# A nanobody against a phage tail assembly chaperone

Our target is a phage tail assembly chaperone from Burkholderiales: MFNLTPSETFKETVKIQVKTESGSWREESFTAIFQRSDEERRQELHNKPFAEVVEEFLVGWEMKDLQRMPVEFTPDNKAAFMRLPAAVRETAITYLRTNAGAKEKN

And here is the nanobody we start from: EVQLVESGGGLVQPGRSLTLSCAASGFTFLVYTMGWYRQAPGKQRELVAAINSGGTNYADSVKGRFTISRDNAKNSIYLQMNSLRPEDTALYYCAAQLFGSEFKYWGQGTQVTVSS

This is the structural model for those sequences.
Amino acid sequence: MFNLTPSETFKETVKIQVKTESGSWREESFTAIFQRSDEERRQELHNKPFAEVVEEFLVGWEMKDLQRMPVEFTPDNKAAFMRLPAAVRETAITYLRTNAGAKEKN
Amino acid sequence: EVQLVESGGGLVQPGRSLTLSCAASGFTFLVYTMGWYRQAPGKQRELVAAINSGGTNYADSVKGRFTISRDNAKNSIYLQMNSLRPEDTALYYCAAQLFGSEFKYWGQGTQVTVSS
């Protein structure tokens, strides 16, 4: 049984550096929709693999492909996203920074 | 193993129609952006049409004449080409591209020749 009433979500821009076919670097970005975690869970997350953080706390996105068509948030598309190591790493890092740093830093 | 196999090309007279097909295998078809590209002799390969689960995109030169479609059950895309013109003569390629990746998988191409 799972909880269908999550307490709240928030949006963050995730930026990912990718190497183009020509060898130059380009910045891709998307808007992630994250589920908040409580204080106890937050402390646990620093010991978890990035993939586990993203699997549990990424609950939506606003993303377009390179042809500028919407990429829907579906289980299949999320599974494909999870196979992109740089995307998973940057998403997890963004979550951990905004979940912890947004409350304490200006 | 990723494979894309185009078919349906041929020689046709101006004003006629053709349907191209591309059968895909070796990847999760539903999550890829699929597309048709073409390359005429001496020219750069150009996008003709693209499709993902959220929509389609067309080159200006083919809007209103060409229609891309997909059949997820057959892991296939199609290009319906109507009102063909001599300038549509090219080698037509099927391509598959995962979102977030610039790398494309390519088929071998199928020739379309529009001539009197």
């Amino acid at each position: 049984m799972f909880n269908l009433t999550p307490s709240e979500t928030f949006k963050e821009t995730v930026k990912i550096q990718v190497k183009t076919e020509s060898g130059s670097w380009r910045e891709e970005s998307f808007t992630a929709i994250f589920q908040r975690s409580d204080e106890e869970r937050r402390q646990e997350l620093h010991n978890k693999p990035f993939a586990e953080v993203v699997e549990e706390f990424l609950v939506g996105w606003e993303m377009k492909d390179l042809q500028r068509m919407p990429v829907e948030f579906t289980p299949d598309n999320k599974a494909a996203f999870m196979r992109l190591p740089a995307a998973v790493r940057e998403t997890a890092i963004t979550y951990l920074r905004t979940n912890a740093g947004a409350k304490e830093k200006n | 193993e990723v494979q894309l196999v185009e078919s349906g090309g041929g020689l046709v007279q101006p004003g006629r129609s053709l349907t191209l097909s591309c059968a895909a295998s070796g990847f999760t078809f539903l999550v890829y952006t699929m597309g048709w590209y073409r390359q005429a002799p001496g020219k750069q390969r150009e996008l003709v049409a693209a499709i993902n689960s959220g929509g389609t995109n067309y080159a200006d030169s083919v809007k209103g004449r060409f229609t891309i479609s997909r059949d997820n059950a057959k892991n296939s895309i199609y290009l319906q080409m109507n009102s063909l013109r001599p300038e549509d003569t090219a080698l037509y390629y099927c391509a598959a591209q995962l979102f977030g990746s610039e790398f494309k998988y390519w088929g071998q191409g199928t020739q379309v020749t529009v001539s009197s």

We number each chain sequentially, without an antibody numbering scheme. Every structure and binding effect you will see is computed and would need testing at the bench.

Let's look at the site. The target offers a loop running from M63 to E72, a helical stretch bearing D76, N77, A80 and F81, and strands carrying V18, T20, R26 and E28. The nanobody meets the loop with T33, Y37, N52 and Q97, the helix with V31, and the strands with E102, while its F99 sits between loop and helix.

We compare each trial with the best design so far, which we call the template.

## Trial 1: V31I

If we apply V31I, predicted binding goes down. In CDR1, V31 rests against the target's D76, N77 and A80. Isoleucine is only one carbon larger, yet the variant cannot be placed reliably on the target, which suggests little spare room against the helix. We keep valine.

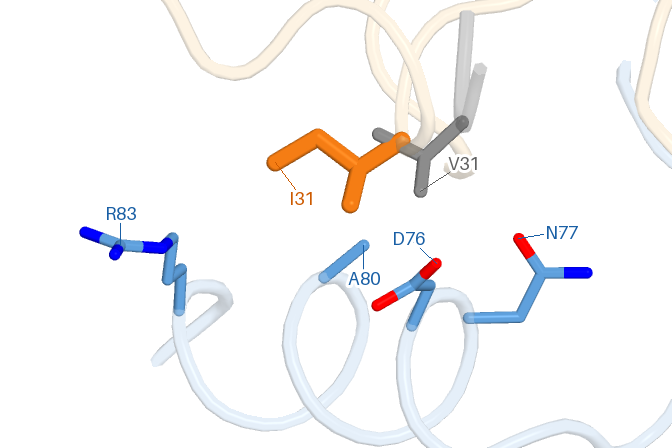
V31I beside target D76, N77 and A80, with the old side chain in gray, the new one in orange and target residues in blue. Here and below, any dashes link polar atoms that lie close in one sampled model; the text goes by what most predictions agree on, which may be fewer bonds.

## Trial 2: T33K

Owing to T33K, the modelled complex weakens. T33, also in CDR1, hydrogen-bonds to the target's D65. You might expect lysine to suit an aspartate, but no convincing binding arrangement emerges. The long side chain probably cannot fit where a short hydroxyl already reaches, and threonine stays.

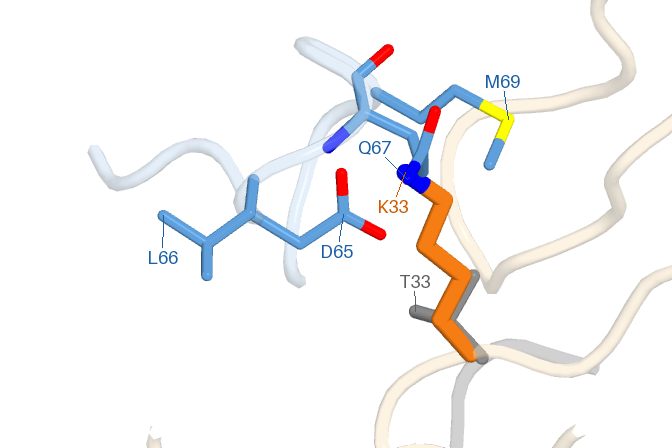
T33K, overlaid on the template's pose, near target D65, L66, Q67 and M69.

## Trial 3: L30I

Under L30I, predicted binding improves. The leucine in CDR1 only grazes the target's D76, whereas isoleucine, which branches closer to the backbone, settles against it. Elsewhere, the binder's N57 gains a hydrogen bond to the backbone of target Q67, so the benefit need not be purely local. This becomes our template.

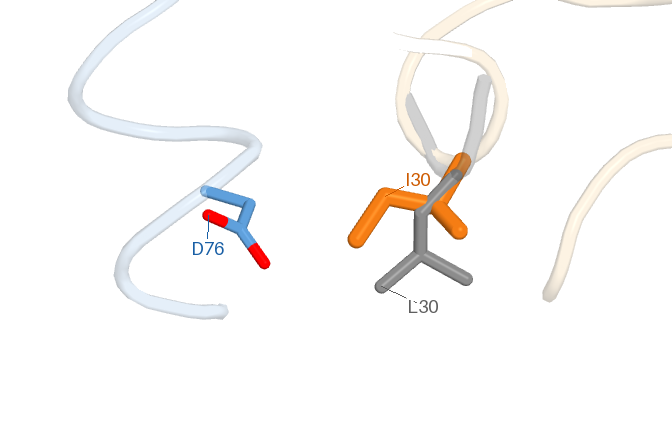
L30I next to target D76.

## Trial 4: G100L

For G100L, the computed binding outlook is strongly positive. Glycine at this CDR3 position hardly reaches the target's V18. Leucine lies against target I16, M63 and F81, and the binder's L98 now meets target L84. The likely explanation is that leucine fills a hydrophobic hollow that glycine leaves empty. The gain comes even though the binder's E102 now sits near a like charge, target E28. We carry G100L forward.

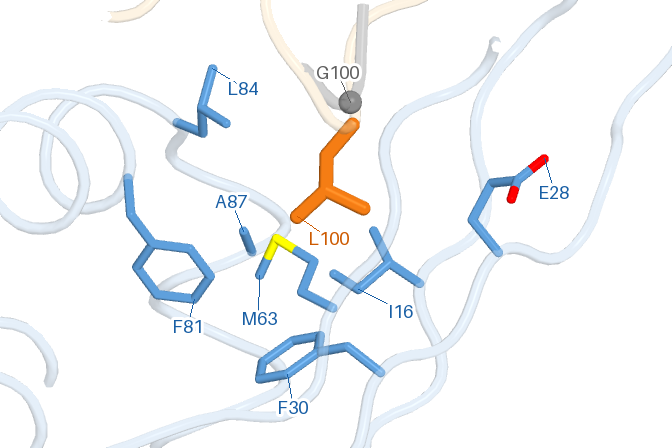
G100L among target residues including I16, M63, F81 and L84.

## Trial 5: N52D

Set against the template, the N52D variant is predicted to be far inferior. In CDR2, N52 hydrogen-bonds to the target's D65 and to the backbone of P70, and leans on M69. With aspartate, we get no trustworthy pose. The shape is nearly the same, but aspartate lacks the amide's hydrogen-bond donor and would bring a negative charge up to D65, which plausibly accounts for the loss. Asparagine stays.

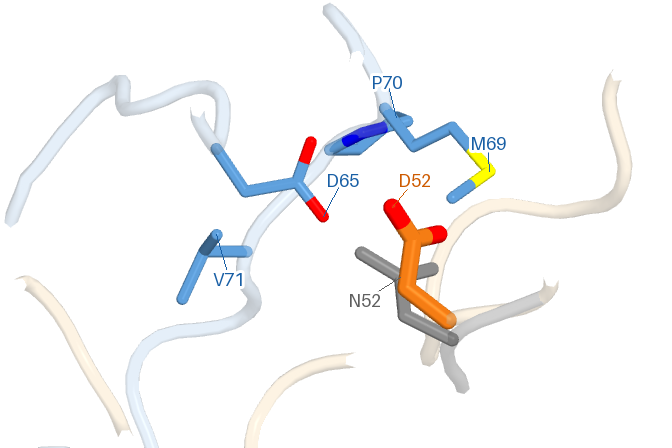
N52D, overlaid on the template's pose, with target D65, M69, P70 and V71.

## Trial 6: G55Y/F99L

Given G55Y/F99L, the model expects diminished binding. In CDR2, tyrosine rests on the target's M69 and P70, where glycine only brushes M69. In CDR3, F99 lies among target W61, M63, D65, V71, N77, A80 and F81. Leucine keeps V71, A80 and F81, adding L84 and a backbone hydrogen bond with L66, but gives up the rest. The binder's L100 also loses target F81.

The smaller side chain may fill this pocket less well, though we cannot separate the two substitutions. We take neither.

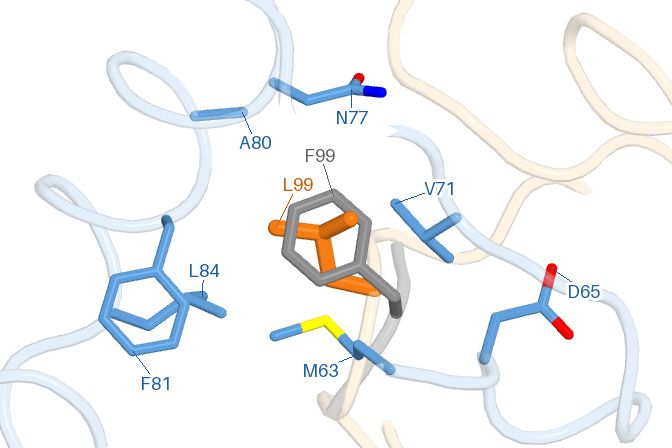
F99L surrounded by target residues including M63, V71, A80, F81 and L84.

## Trial 7: I51W/G54Y

If we apply I51W/G54Y, both in CDR2, predicted binding drops sharply. Position 51 scarcely meets the target's M69 before or after, while tyrosine at 54 makes fuller contact with target P70 than glycine does. These contacts don't explain the drop. Bulky tryptophan might disturb the nanobody's own packing, but that is conjecture. The template is unchanged.

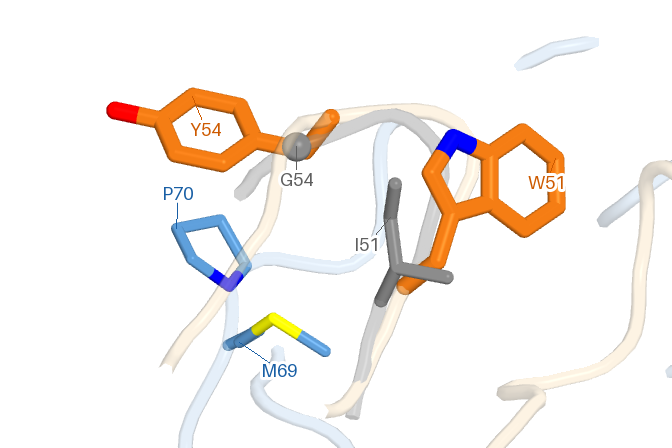
I51W/G54Y beside target M69 and P70.

## Trial 8: T33D

Owing to T33D, the complex is predicted to weaken greatly. The template's threonine both touches and hydrogen-bonds to target D65, and the aspartate variant finds no dependable placement. Repulsion between the acids is a reasonable guess. Since lysine also fares poorly, the position seems to call for a small, neutral hydrogen-bond donor, and we keep T33.

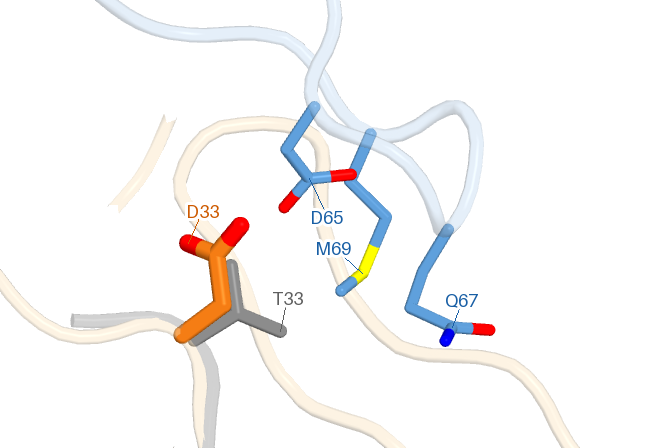
T33D, overlaid on the template's pose, near target D65, Q67 and M69.

## Trial 9: S101V

Under S101V, modelled binding is improved. Serine in CDR3 makes only glancing contact with the target's L66. Valine instead sits against target L84, plausibly extending the hydrophobic patch that its neighbours form. The binder's E102 loses its contact with target L66, but the variant still becomes the template.

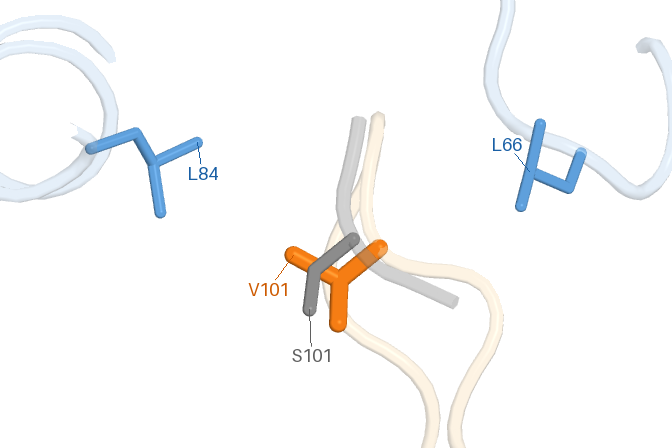
S101V with target L66 and L84.

## Trial 10: E102I

For E102I, the predicted outlook is about neutral. By now, this CDR3 glutamate rests only on the target's T20. Isoleucine exchanges that for V18 and R26 on the target's strands, apparently an even trade. We stay with glutamate.

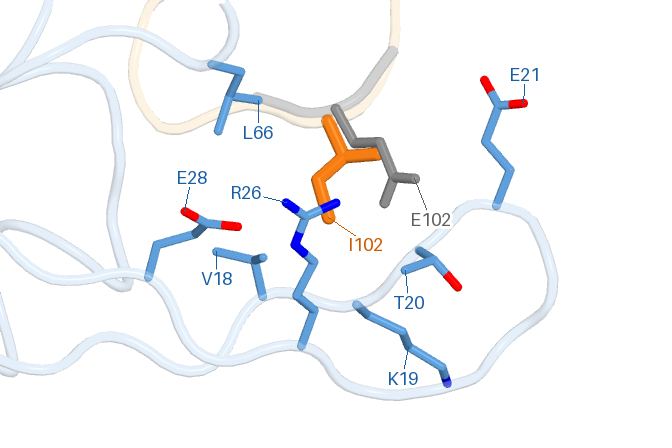
E102I facing target residues including V18, T20, R26 and E28.

## Trial 11: N52D/F99I

Set against the template, N52D/F99I shows far inferior computed binding. The template has N52 hydrogen-bonded to the target's loop and F99 tucked between loop and helix; the variant has no reliable bound arrangement. Remember that N52D alone does comparable damage on an earlier template, so we learn little about isoleucine at 99. Both substitutions are dropped.

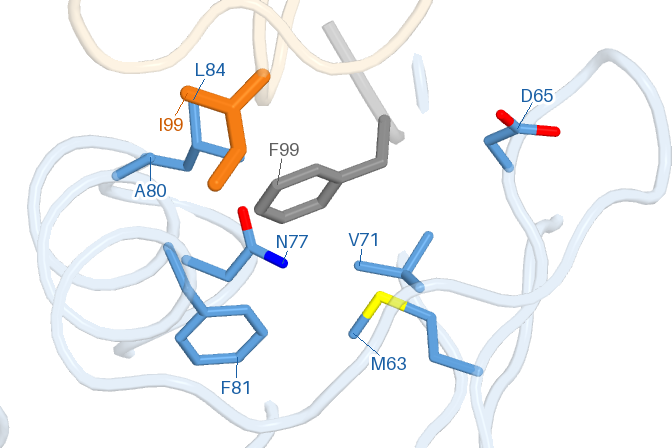
F99I, overlaid on the template's pose, among target residues including M63, V71, N77 and F81.

## Trial 12: G54Y/E102Y

Given G54Y/E102Y, the model expects improved binding. Y54 lies against the target's P70 and E72, which glycine merely skims. Y102 keeps the contact with target T20, spreads across V18, R26, E28 and L66, and hydrogen-bonds to E28. The binder's K104 also gains a salt bridge with target E21.

A broad ring tipped with a hydroxyl seems well suited to the mixed polar and nonpolar face of those strands. Still, the substitutions arrive together, so the credit goes to the pair, and both enter the template.

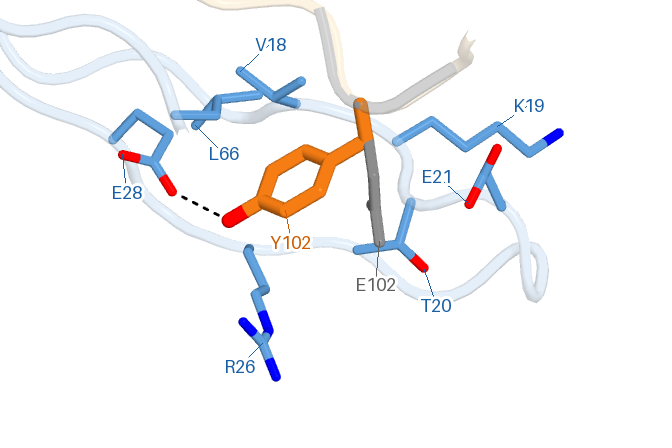
E102Y with target residues including V18, T20, R26, E28 and L66.

## Trial 13: Q97I

If we apply Q97I, predicted binding falls steeply. Both side chains at this CDR3 position touch the target's L66, and the visible difference is that the binder's T33 no longer packs against target D65. That hardly explains so large a loss. Perhaps the branched side chain shifts the neighbouring loops. We keep glutamine.

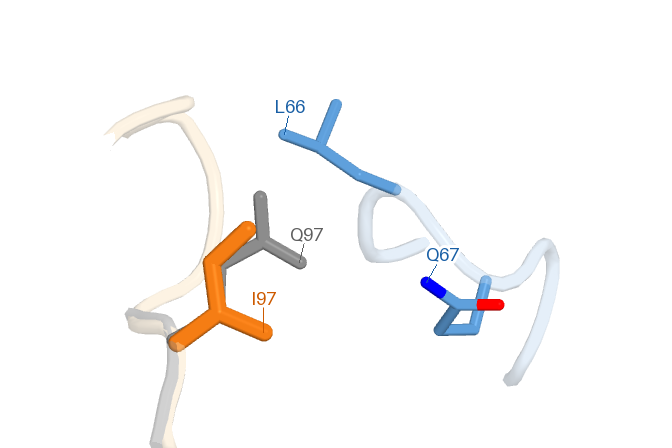
Q97I next to target L66 and Q67.

## Trial 14: Y54N

With Y54N, the modelled complex holds about as well as before. Asparagine still touches the target's P70, and it replaces tyrosine's packing against E72 with a hydrogen bond to that residue's backbone. A ring appears dispensable here, though the template retains tyrosine.

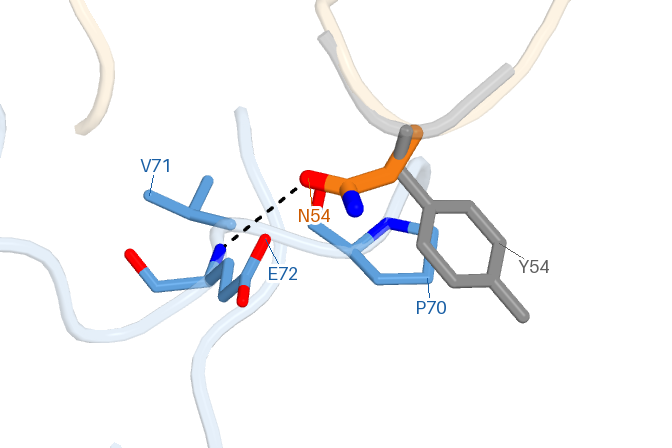
Y54N beside target P70, V71 and E72.

## Trial 15: Y54F

Under Y54F, predicted binding is essentially preserved. Without the hydroxyl, the ring stays on the target's P70 and lets go of E72, suggesting that this second contact contributes little. Tyrosine again remains.

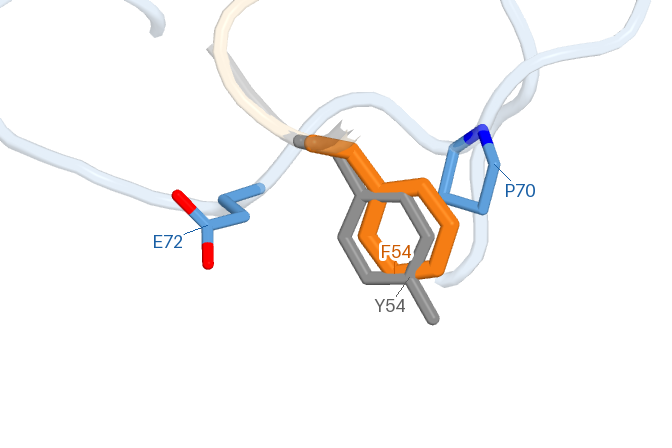
Y54F beside target P70 and E72.

## Trial 16: I30L

For I30L, the computed outlook is roughly neutral. This restores the starting residue, and now leucine rests on the target's D76 just as isoleucine does. Isoleucine's earlier advantage therefore seems to depend on the surrounding design. We leave I30 in place.

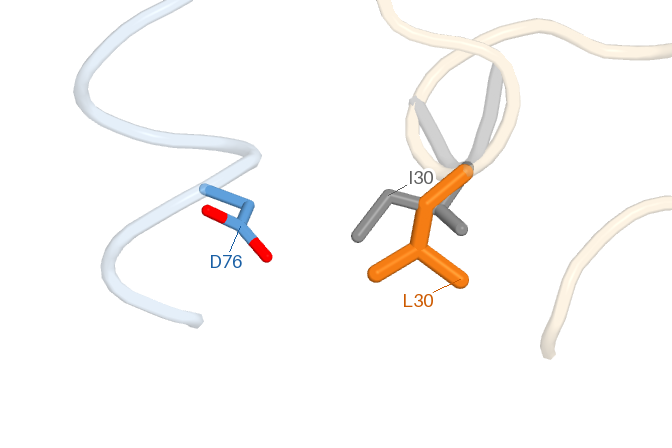
I30L next to target D76.

## The resulting design: L30I/G54Y/G100L/S101V/E102Y

Our best design is the template from trial 12. It has a confidently modelled interface and is predicted to bind far better than the start.

Here is its sequence: EVQLVESGGGLVQPGRSLTLSCAASGFTFIVYTMGWYRQAPGKQRELVAAINSYGTNYADSVKGRFTISRDNAKNSIYLQMNSLRPEDTALYYCAAQLFLVYFKYWGQGTQVTVSS

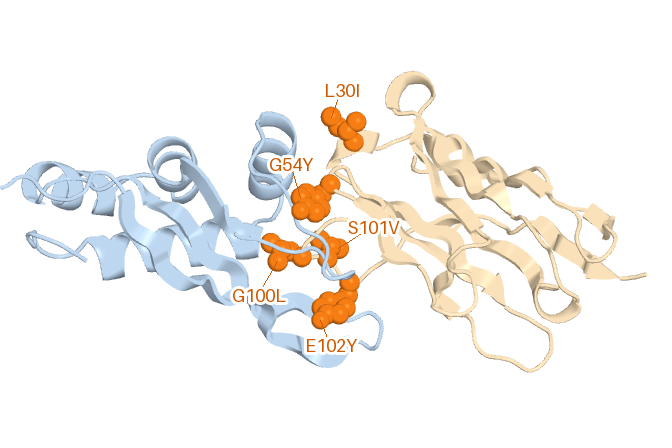
The whole complex, with the target in pale blue, the nanobody in pale orange and the side chains that differ from the start as orange spheres.

## What this target wants from a binder

So what should you take away? First, the predictions favor a hydrophobic CDR3. The binder's F99 sits between loop and helix, L100 covers target M63, F81 and L84, and L98 and V101 also gather on target L84. Leucine at 100 brings the largest predicted gain of any step.

Second, they favor neutral polar side chains along the target's loop: T33 and N52 to hydrogen-bond with target D65, and Q97 against target L66. The framework's Y37 hydrogen-bonds to target Q67, although no trial tests it.

Third, they leave some freedom elsewhere. Tyrosines at 54 and 102 are favored as a pair, with Y102 spanning the target's strands, yet 54 takes asparagine or phenylalanine about equally well. In the final setting, 30 accepts either leucine or isoleucine.

As for what to avoid, the predictions argue against lysine or aspartate at 33, aspartate at 52, and isoleucine at 31 or 97. Be wary, too, of shrinking F99 or adding bulk at 51 or 55, bearing in mind that we see those changes only in paired substitutions.